The target is archaeal translation initiation factor 1A: MLKRKVLSEEELKELVLPGEGQVLGVVVRMLGYDRLIVRCDDGKERLCRISGKLKRKVWIREGDVVLVSPWEFDSSRGDVVWRYTVNQVDWLKTNGYLKMNI

The starting binder is a nanobody, numbered sequentially rather than by an antibody scheme: QVQLQESGGGLVQAGGSLRLSCTTSGFNSDIFFLSWFRQAPGEEREFVGAIDLQDGDTYYADSVKGRFTISRDNAKNTFYLQMNSLKTEDTAVYYCAAGTGTHLRAEQWAYWGQGTQVTVSS

Computed backbone of the complex, before any changes:
């Protein structure tokens, strides 16, 4: 049985979709000091840093789905710039934005 | 007010070494990277390398990896580009830049120095 959630108008306004060069990923491991390993939808596993703005707003844990901005001068690194709620993750899966199994 | 000024350019023989300096002032809390770019005559500015101002990690273009080293002297608000095993292809005006992102394209960097000429002779 599919659980299809329709996001409210407010949840849709807050839904951050990947922009140019950005990728979705799942947090595999927290390393401390705002560093984490993210397995990204483009097939790369990246050592990431939590954006300073995001760090003050949300708690990120293993298993969370996040938005990653890869570093242009080192694409094995990235910045985590958004964390999705459970409802947003379900929406991303249902609408084909999230390709990897979690 | 953010200011950057390069120095240390000059003439050097191929195989030689040169150290550039970038003296900085007025950095705000939104500046996370300092980078070096270079521009040969008739070319666009090319990324050389960067240093992460939070943890000190450094990153380099493939063309200079292993030959160039970026370092920092926090006491003097100065960054260095140590250039070893110089080649004639390294001849360029070298710029330091500061910004918030991790971009390879010059136009995405907010603050720039005036540049210093490096000429490598055979």
């Amino acid at each position: 049985m599919l659980k299809r959630k329709v996001l409210s108008e407010e949840e849709l306004k807050e839904l951050v979709l990947p922009g140019e060069g950005q990728v979705l990923g799942v947090v595999v491991r927290m390393l401390g000091y705002d560093r984490l390993i993210v397995r990204c939808d483009d097939g790369k596993e990246r050592l990431c840093r939590i954006s300073g703005k995001l760090k003050r707003k949300v708690w990120i844990r293993e298993g969370d789905v996040v938005l990653v901005s890869p570093w242009e001068f080192d694409s094995s690194r990235g910045d985590v710039v958004w964390r999705y709620t459970v409802n947003q993750v379900d929406w991303l899966k249902t609408n084909g934005y999230l390709k990897m199994n979690i | 007010q953010v200011q950057l000024q390069e120095s240390g350019g000059g003439l050097v023989q191929a195989g030689g070494s040169l150290r550039l300096s970038c003296t900085t002032s007025g950095f705000n809390s939104d500046i996370f990277f300092l980078s070096w770019f270079r521009q040969a005559p008739g070319e666009e500015r090319e990324f050389v390398g960067a240093i992460d101002l939070q943890d000190g990690d450094t990153y380099y273009a493939d063309s200079v990896k292993g030959r160039f080293t970026i370092s920092r002297d926090n006491a003097k608000n100065t960054f260095y580009l140590q250039m070893n095993s110089l080649k004639t292809e390294d001849t360029a005006v070298y710029y330091c830049a500061a910004g918030t992102g991790t971009h390879l394209r010059a136009e995405q960097w907010a603050y720039w120095g005036q540049g210093t000429q490096v000429t490598v002779s055979s």

The site centres on a target loop running from Trp71 to Asp74, with Arg49 and Arg77 on nearby strands. The binder meets it with all three binding loops (CDR1, CDR2 and CDR3) and framework residue Phe47. All structures and outcomes here are computed, and none is measured experimentally.

## Variant 1: Phe33Val

Binder Phe33, in CDR1, rests against target Trp71 and Phe73. With valine there, the design ranks far lower than the start. No reliable binding arrangement emerges, perhaps because valine is too short to cover both rings.

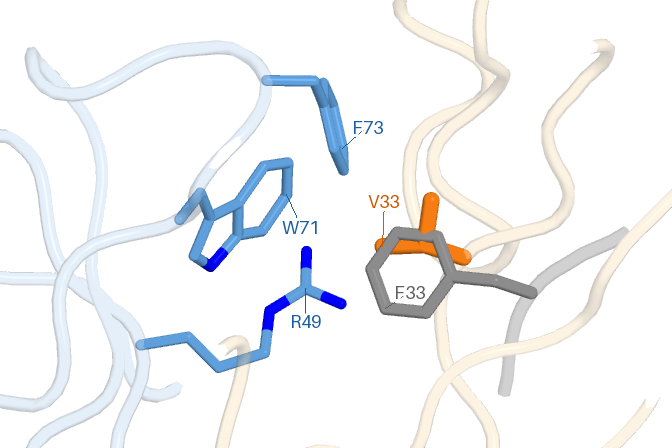
Phe33Val beside target Arg49, Trp71 and Phe73, with the old side chain gray, the new one orange and target residues blue. In every panel, a dashed line is a polar contact in that particular model; the description keeps to bonds found in a majority of the models.

## Variant 2: Phe33Lys

Lysine now replaces the same ring against target Trp71 and Phe73. The edit is predicted to destabilize the complex severely. The binder's placement is uncertain, and a flexible, charged chain probably substitutes poorly for a flat aromatic face. Phe33 stays.

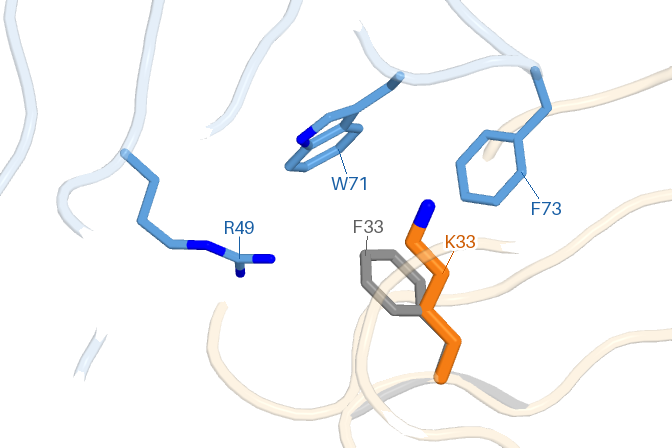
Phe33Lys laid onto the earlier pose, with target Arg49, Trp71 and Phe73.

## Variant 3: Thr102Gly + Leu104Ile

In CDR3, Thr102 touches target Trp71 and Phe73 and hydrogen-bonds to the Glu72 backbone. Binder Leu104 lies against target Glu72 and Phe73, its backbone bonding to Glu72. Substituting glycine and isoleucine ranks higher, giving the best design so far.

Gly102 keeps only the backbone-to-backbone bond, while Ile104 preserves leucine's contacts. Binder Arg105 gains a salt bridge to target Glu72, and binder Asp30 reaches target Gly52. Binder Tyr59 leaves target Trp71, and binder His103 loses its hydrogen bond to Glu72. Glycine may let the loop settle differently, but neither edit can be credited alone.

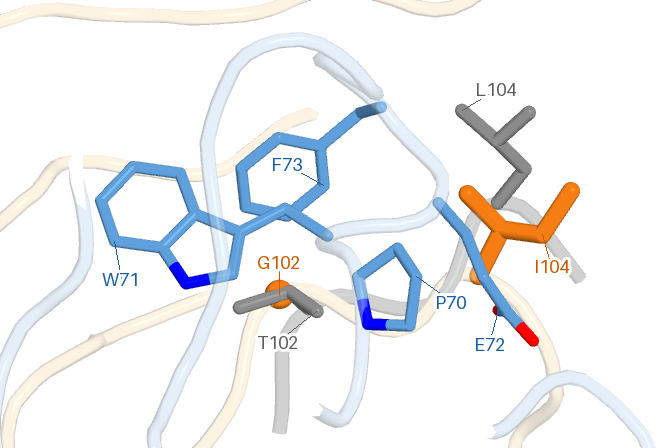
Thr102Gly + Leu104Ile with target Pro70, Trp71, Glu72 and Phe73.

## Variant 4: Ser29Asn

Ser29 in CDR1, hydrogen-bonded to target Arg56, becomes asparagine. The ranking is essentially unchanged, and serine stays. Asn29 makes no lasting target contact, suggesting that this bond contributes little.

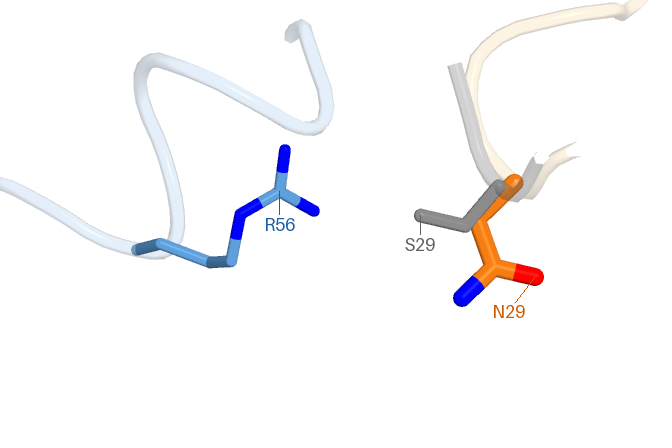
Ser29Asn with target Arg56.

## Variant 5: Gln54Tyr + Gly102Asn

Tyrosine replaces CDR2's Gln54, which lies against target Arg49, and asparagine replaces Gly102, the backbone partner of target Glu72. Together they are expected to reduce affinity sharply. The model finds no dependable pose. Either larger side chain could crowd the interface, and both are discarded.

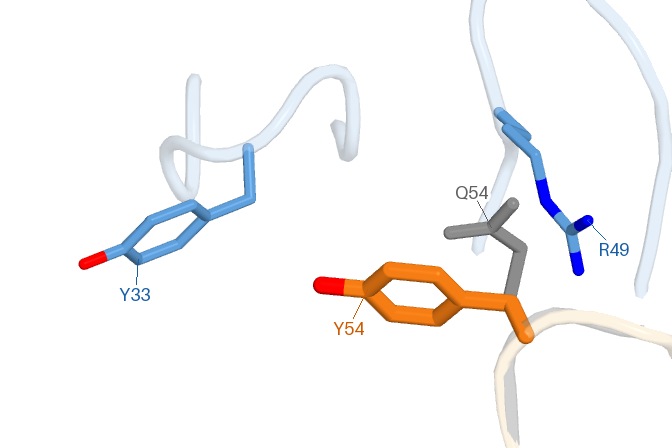
Gln54Tyr laid onto the earlier pose, with target Tyr33 and Arg49.

## Variant 6: Tyr59Arg

Tyr59 in CDR2, which covers target Phe73 and Asp74, becomes arginine. This variant ranks far lower and cannot be placed with confidence. Arginine could in principle pair with Asp74, but the tyrosine ring's packing seems to matter more.

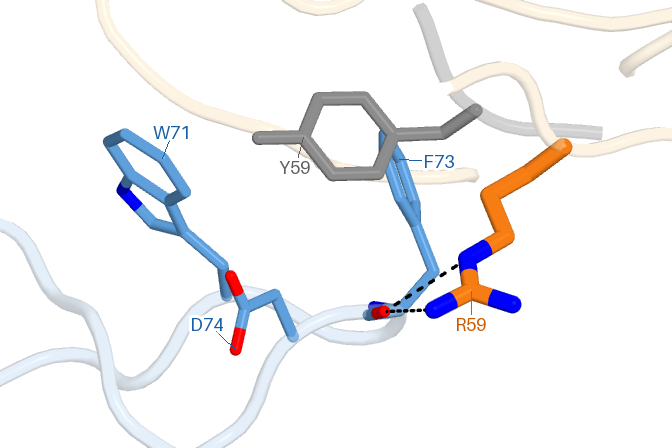
Tyr59Arg with target Trp71, Phe73 and Asp74.

## Variant 7: Asp30Asn

Asp30 in CDR1 forms a salt bridge with target Arg56, touches Gly52 and hydrogen-bonds to the Lys53 backbone. Changing it to asparagine is predicted to diminish binding. Asn30 only grazes Gly52 and Arg56. Because the two side chains are similar in size, the missing negative charge is the likely cause.

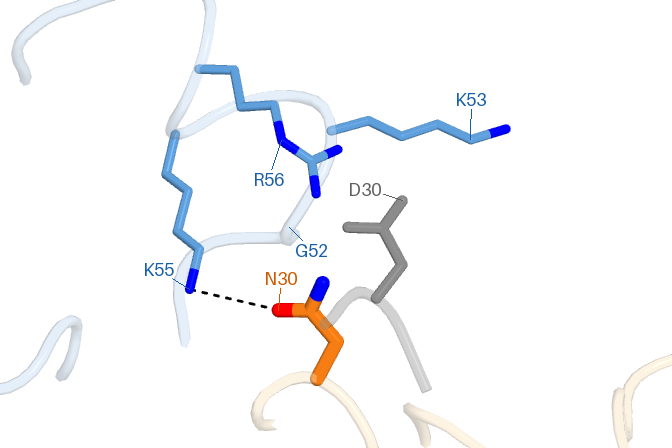
Asp30Asn with target Gly52, Lys53, Lys55 and Arg56.

## Variant 8: Phe32Gly + Ile104Ala

Both edits shrink binder side chains: CDR1's Phe32 against target Arg49, and Ile104 against target Glu72 and Phe73. The pair ranks lower.

Gly32 scarcely reaches Arg49, and Ala104 retains only its backbone bond to Glu72. Binder Tyr59 regains target Trp71, while binder Asp30 leaves target Gly52. Lost packing is a plausible cause, though each edit's share is unknown.

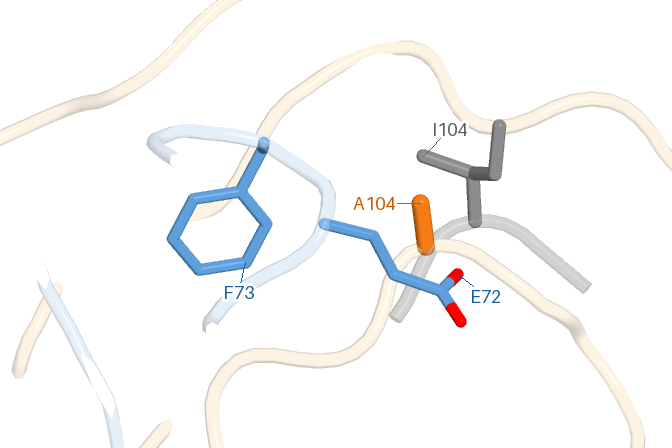
Ile104Ala with target Glu72 and Phe73.

## Variant 9: His103Ser

His103 in CDR3 leans on target Glu72. Serine in its place is predicted to stabilize the complex and joins the best design so far. Ser103 hydrogen-bonds to Glu72, so a small hydroxyl side chain probably fits this acidic residue better than the bulkier ring does.

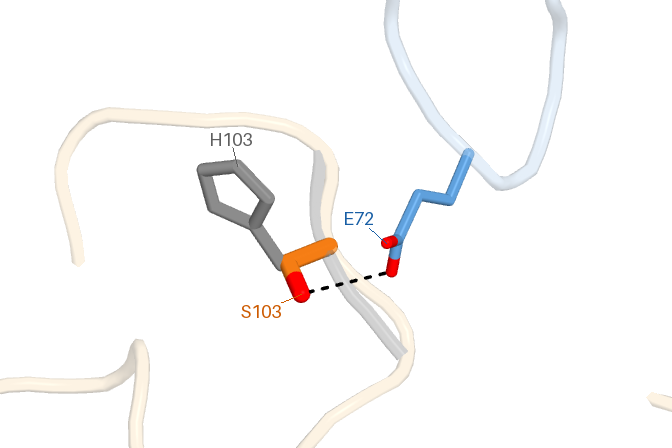
His103Ser with target Glu72.

## Variant 10: Phe33Thr

Threonine replaces binder Phe33 against target Trp71 and Phe73. Affinity is expected to fall, so phenylalanine remains. Thr33 touches Trp71 but loses Phe73, and new salt bridges from binder Asp52 and Asp57 to target Arg77 do not compensate. With the valine and lysine results, this suggests a need for a broad aromatic side chain.

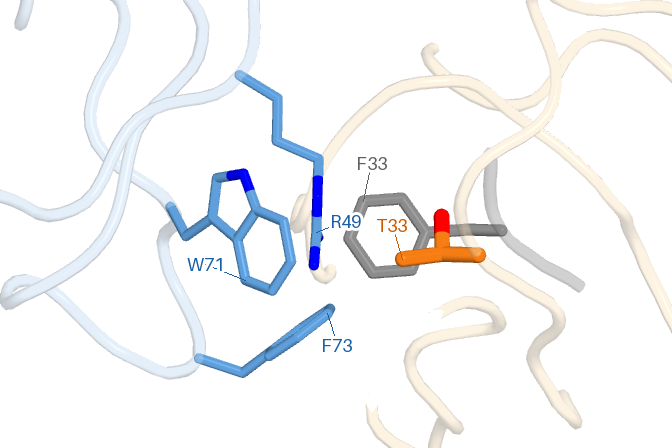
Phe33Thr with target Arg49, Trp71 and Phe73.

## Variant 11: Arg105Phe

Arg105 in CDR3, salt-bridged to target Glu72, becomes phenylalanine. The prediction is greatly diminished binding. Phe105 hardly meets Glu72, binder Ser103 and Ile104 lose their hydrogen bonds to it, and binder Tyr59 leaves target Asp74.

Binder Phe32, Thr100 and Gly102 gain contacts with target Gly52, Lys53 and Asp79, respectively. The interface appears to shift, suggesting that arginine helps hold the network around Glu72 and that a bulky ring disrupts it.

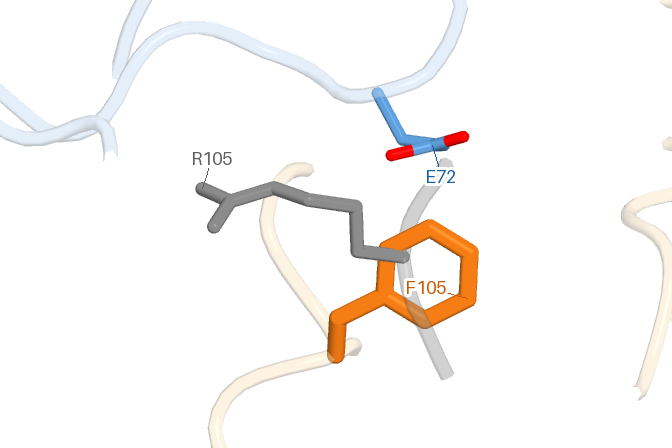
Arg105Phe with target Glu72, the old binder laid onto the new pose.

## Variant 12: Gly102Pro + Ile104Thr

Binder Gly102 and Ile104 both bond to target Glu72 through their backbones, and Ile104 also lies against Glu72 and Phe73. With proline and threonine there, the design ranks far lower. No trustworthy pose results. Proline may restrict the loop, but this pair cannot separate that effect from threonine's.

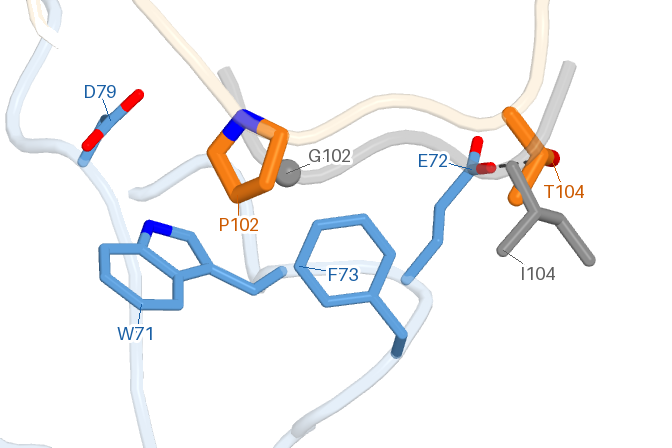
Gly102Pro + Ile104Thr with target Trp71, Glu72, Phe73 and Asp79.

## Variant 13: Phe32Lys

Binder Phe32, resting on target Arg49, becomes lysine. The edit is expected to enhance affinity and is carried forward. Lys32 only brushes Arg49, so the contacts do not explain the gain. The ring at this position is apparently dispensable, unlike its neighbour Phe33.

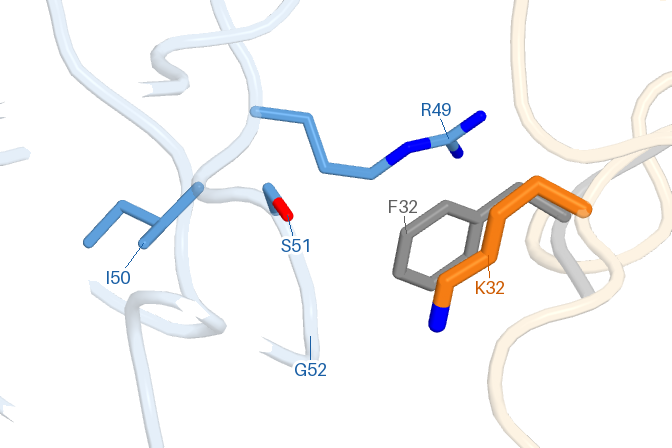
Phe32Lys with target Arg49, Ile50, Ser51 and Gly52.

## Variant 14: Asp30Leu + Arg105Ala

Binder Asp30 and Arg105 form salt bridges with target Arg56 and Glu72, respectively. Replacing them with leucine and alanine is predicted to destabilize the complex. Leu30 settles against target Gly52 and Lys53, while Ala105 has little contact with Glu72. The new packing seemingly cannot repay the lost charge pairs, although the edits are not tested separately.

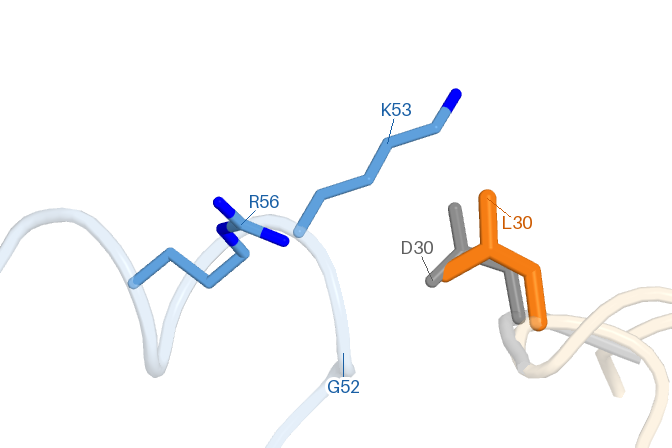
Asp30Leu with target Gly52, Lys53 and Arg56.

## Variant 15: Thr100Glu

Thr100 in CDR3 makes only glancing contact with target Asp79. Glutamate here is predicted to boost binding and enters the best design so far. Glu100 lies against target Ser51 and hydrogen-bonds to the Gly52 backbone. Its greater length probably brings an acceptor within reach of that backbone amide.

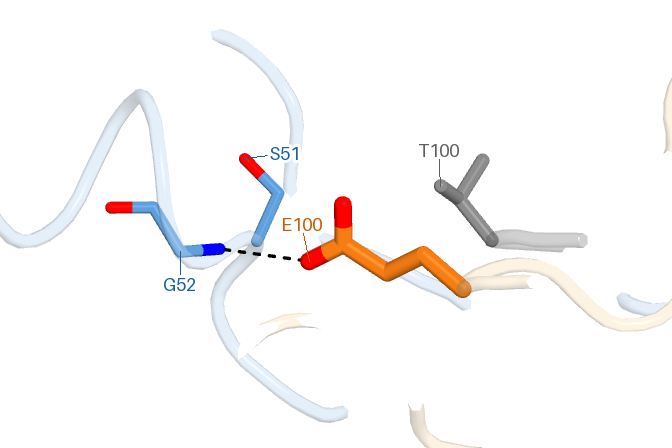
Thr100Glu with target Ser51 and Gly52.

## Variant 16: Gly102Pro

Proline alone now replaces binder Gly102, whose backbone pairs with that of target Glu72. The variant ranks far lower. Pro102 keeps the bond and adds contact with target Trp71 and Phe73, and binder Tyr59 also reaches Trp71. However, binder Glu100 loses target Ser51 and Gly52. The rigid ring likely reshapes CDR3 at a cost that outweighs the extra packing.

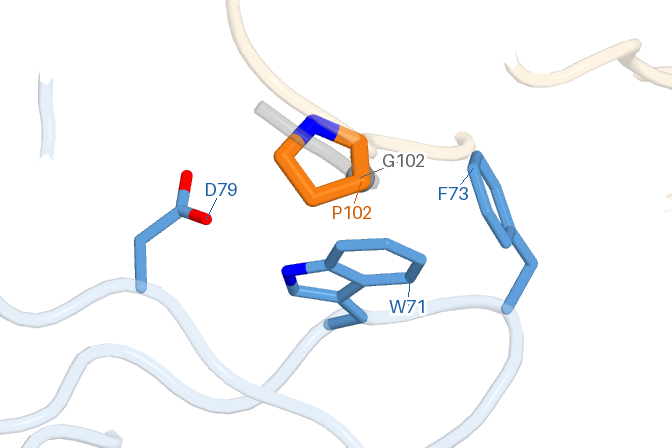
Gly102Pro with target Trp71, Phe73 and Asp79.

## Variant 17: Ile104Thr

Binder Ile104, against target Glu72 and Phe73, becomes threonine. Predicted binding is about the same, and isoleucine is retained. Thr104 preserves the packing and backbone bond and adds a hydrogen bond to Glu72. A branched side chain seems sufficient even when polar, which points to proline as the main problem in variant 12.

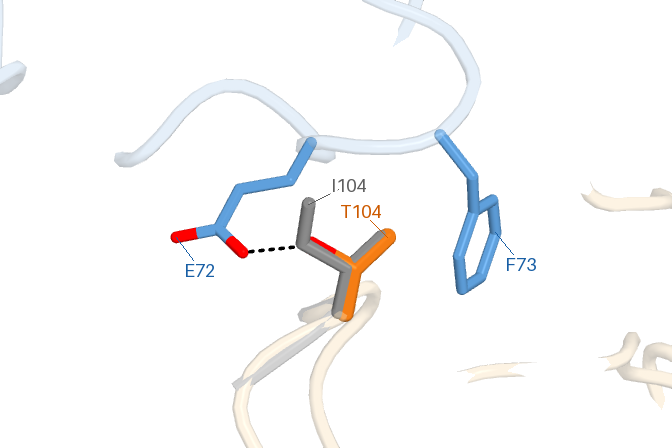
Ile104Thr with target Glu72 and Phe73.

## Variant 18: Asp30Glu + Tyr59Ala

Glutamate replaces binder Asp30, the salt-bridge partner of target Arg56, while alanine replaces binder Tyr59 on target Phe73 and Asp74. A large reduction in affinity is expected, and neither edit is kept. The binder finds no convincing placement. Losing the tyrosine ring is a plausible cause, given Tyr59Arg, but the longer acid may contribute.

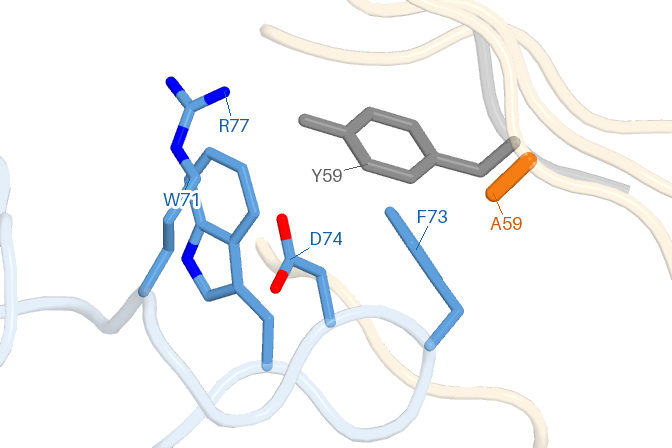
Tyr59Ala with target Trp71, Phe73, Asp74 and Arg77.

## The resulting design

The best design overall is variant 15, carrying Phe32Lys + Thr100Glu + Thr102Gly + His103Ser + Leu104Ile. It ranks far higher than the start, and its interface is predicted with confidence.

Its sequence is: QVQLQESGGGLVQAGGSLRLSCTTSGFNSDIKFLSWFRQAPGEEREFVGAIDLQDGDTYYADSVKGRFTISRDNAKNTFYLQMNSLKTEDTAVYYCAAGEGGSIRAEQWAYWGQGTQVTVSS

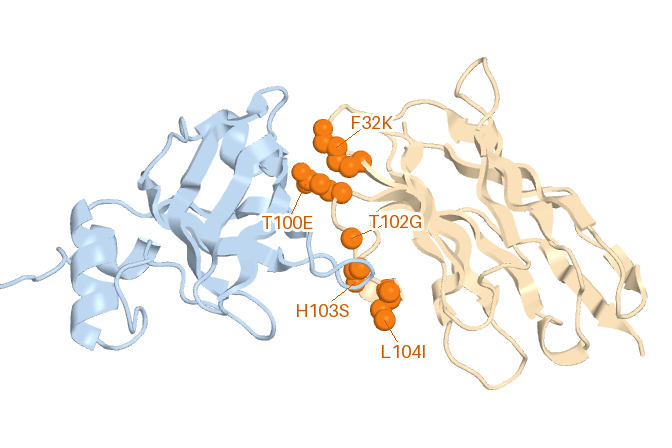
The whole final complex, with the target pale blue, the binder pale orange and side chains that differ from the start as orange spheres.

## What this target wants

The predictions favor aromatic cover for the target's loop. Binder Phe33 spans target Trp71 and Phe73, binder Tyr59 covers Phe73 and Asp74, and binder Phe47 and Ala50 complete the packing around Phe73.

At target Glu72, they favor a CDR3 network: backbone bonds from Gly102 and a branched residue at 104, a small hydrogen-bond donor at 103, and a salt bridge from Arg105. Acidic binder residues suit the rest of the site, with Asp30 at target Arg56, Asp52 at target Arg49 and Glu100 at the target's Gly52 backbone. Binder Gln54 bonds to target Arg49 and the Tyr33 backbone. Binder position 32 needs no ring, and its lysine rests against Arg49 in the final model.

The predictions argue against removing the binder's rings at 33 and 59, neutralizing 30 or 105, and placing proline at 102. In these models, extra contacts elsewhere do not make up for disturbing the aromatic core or the CDR3 network.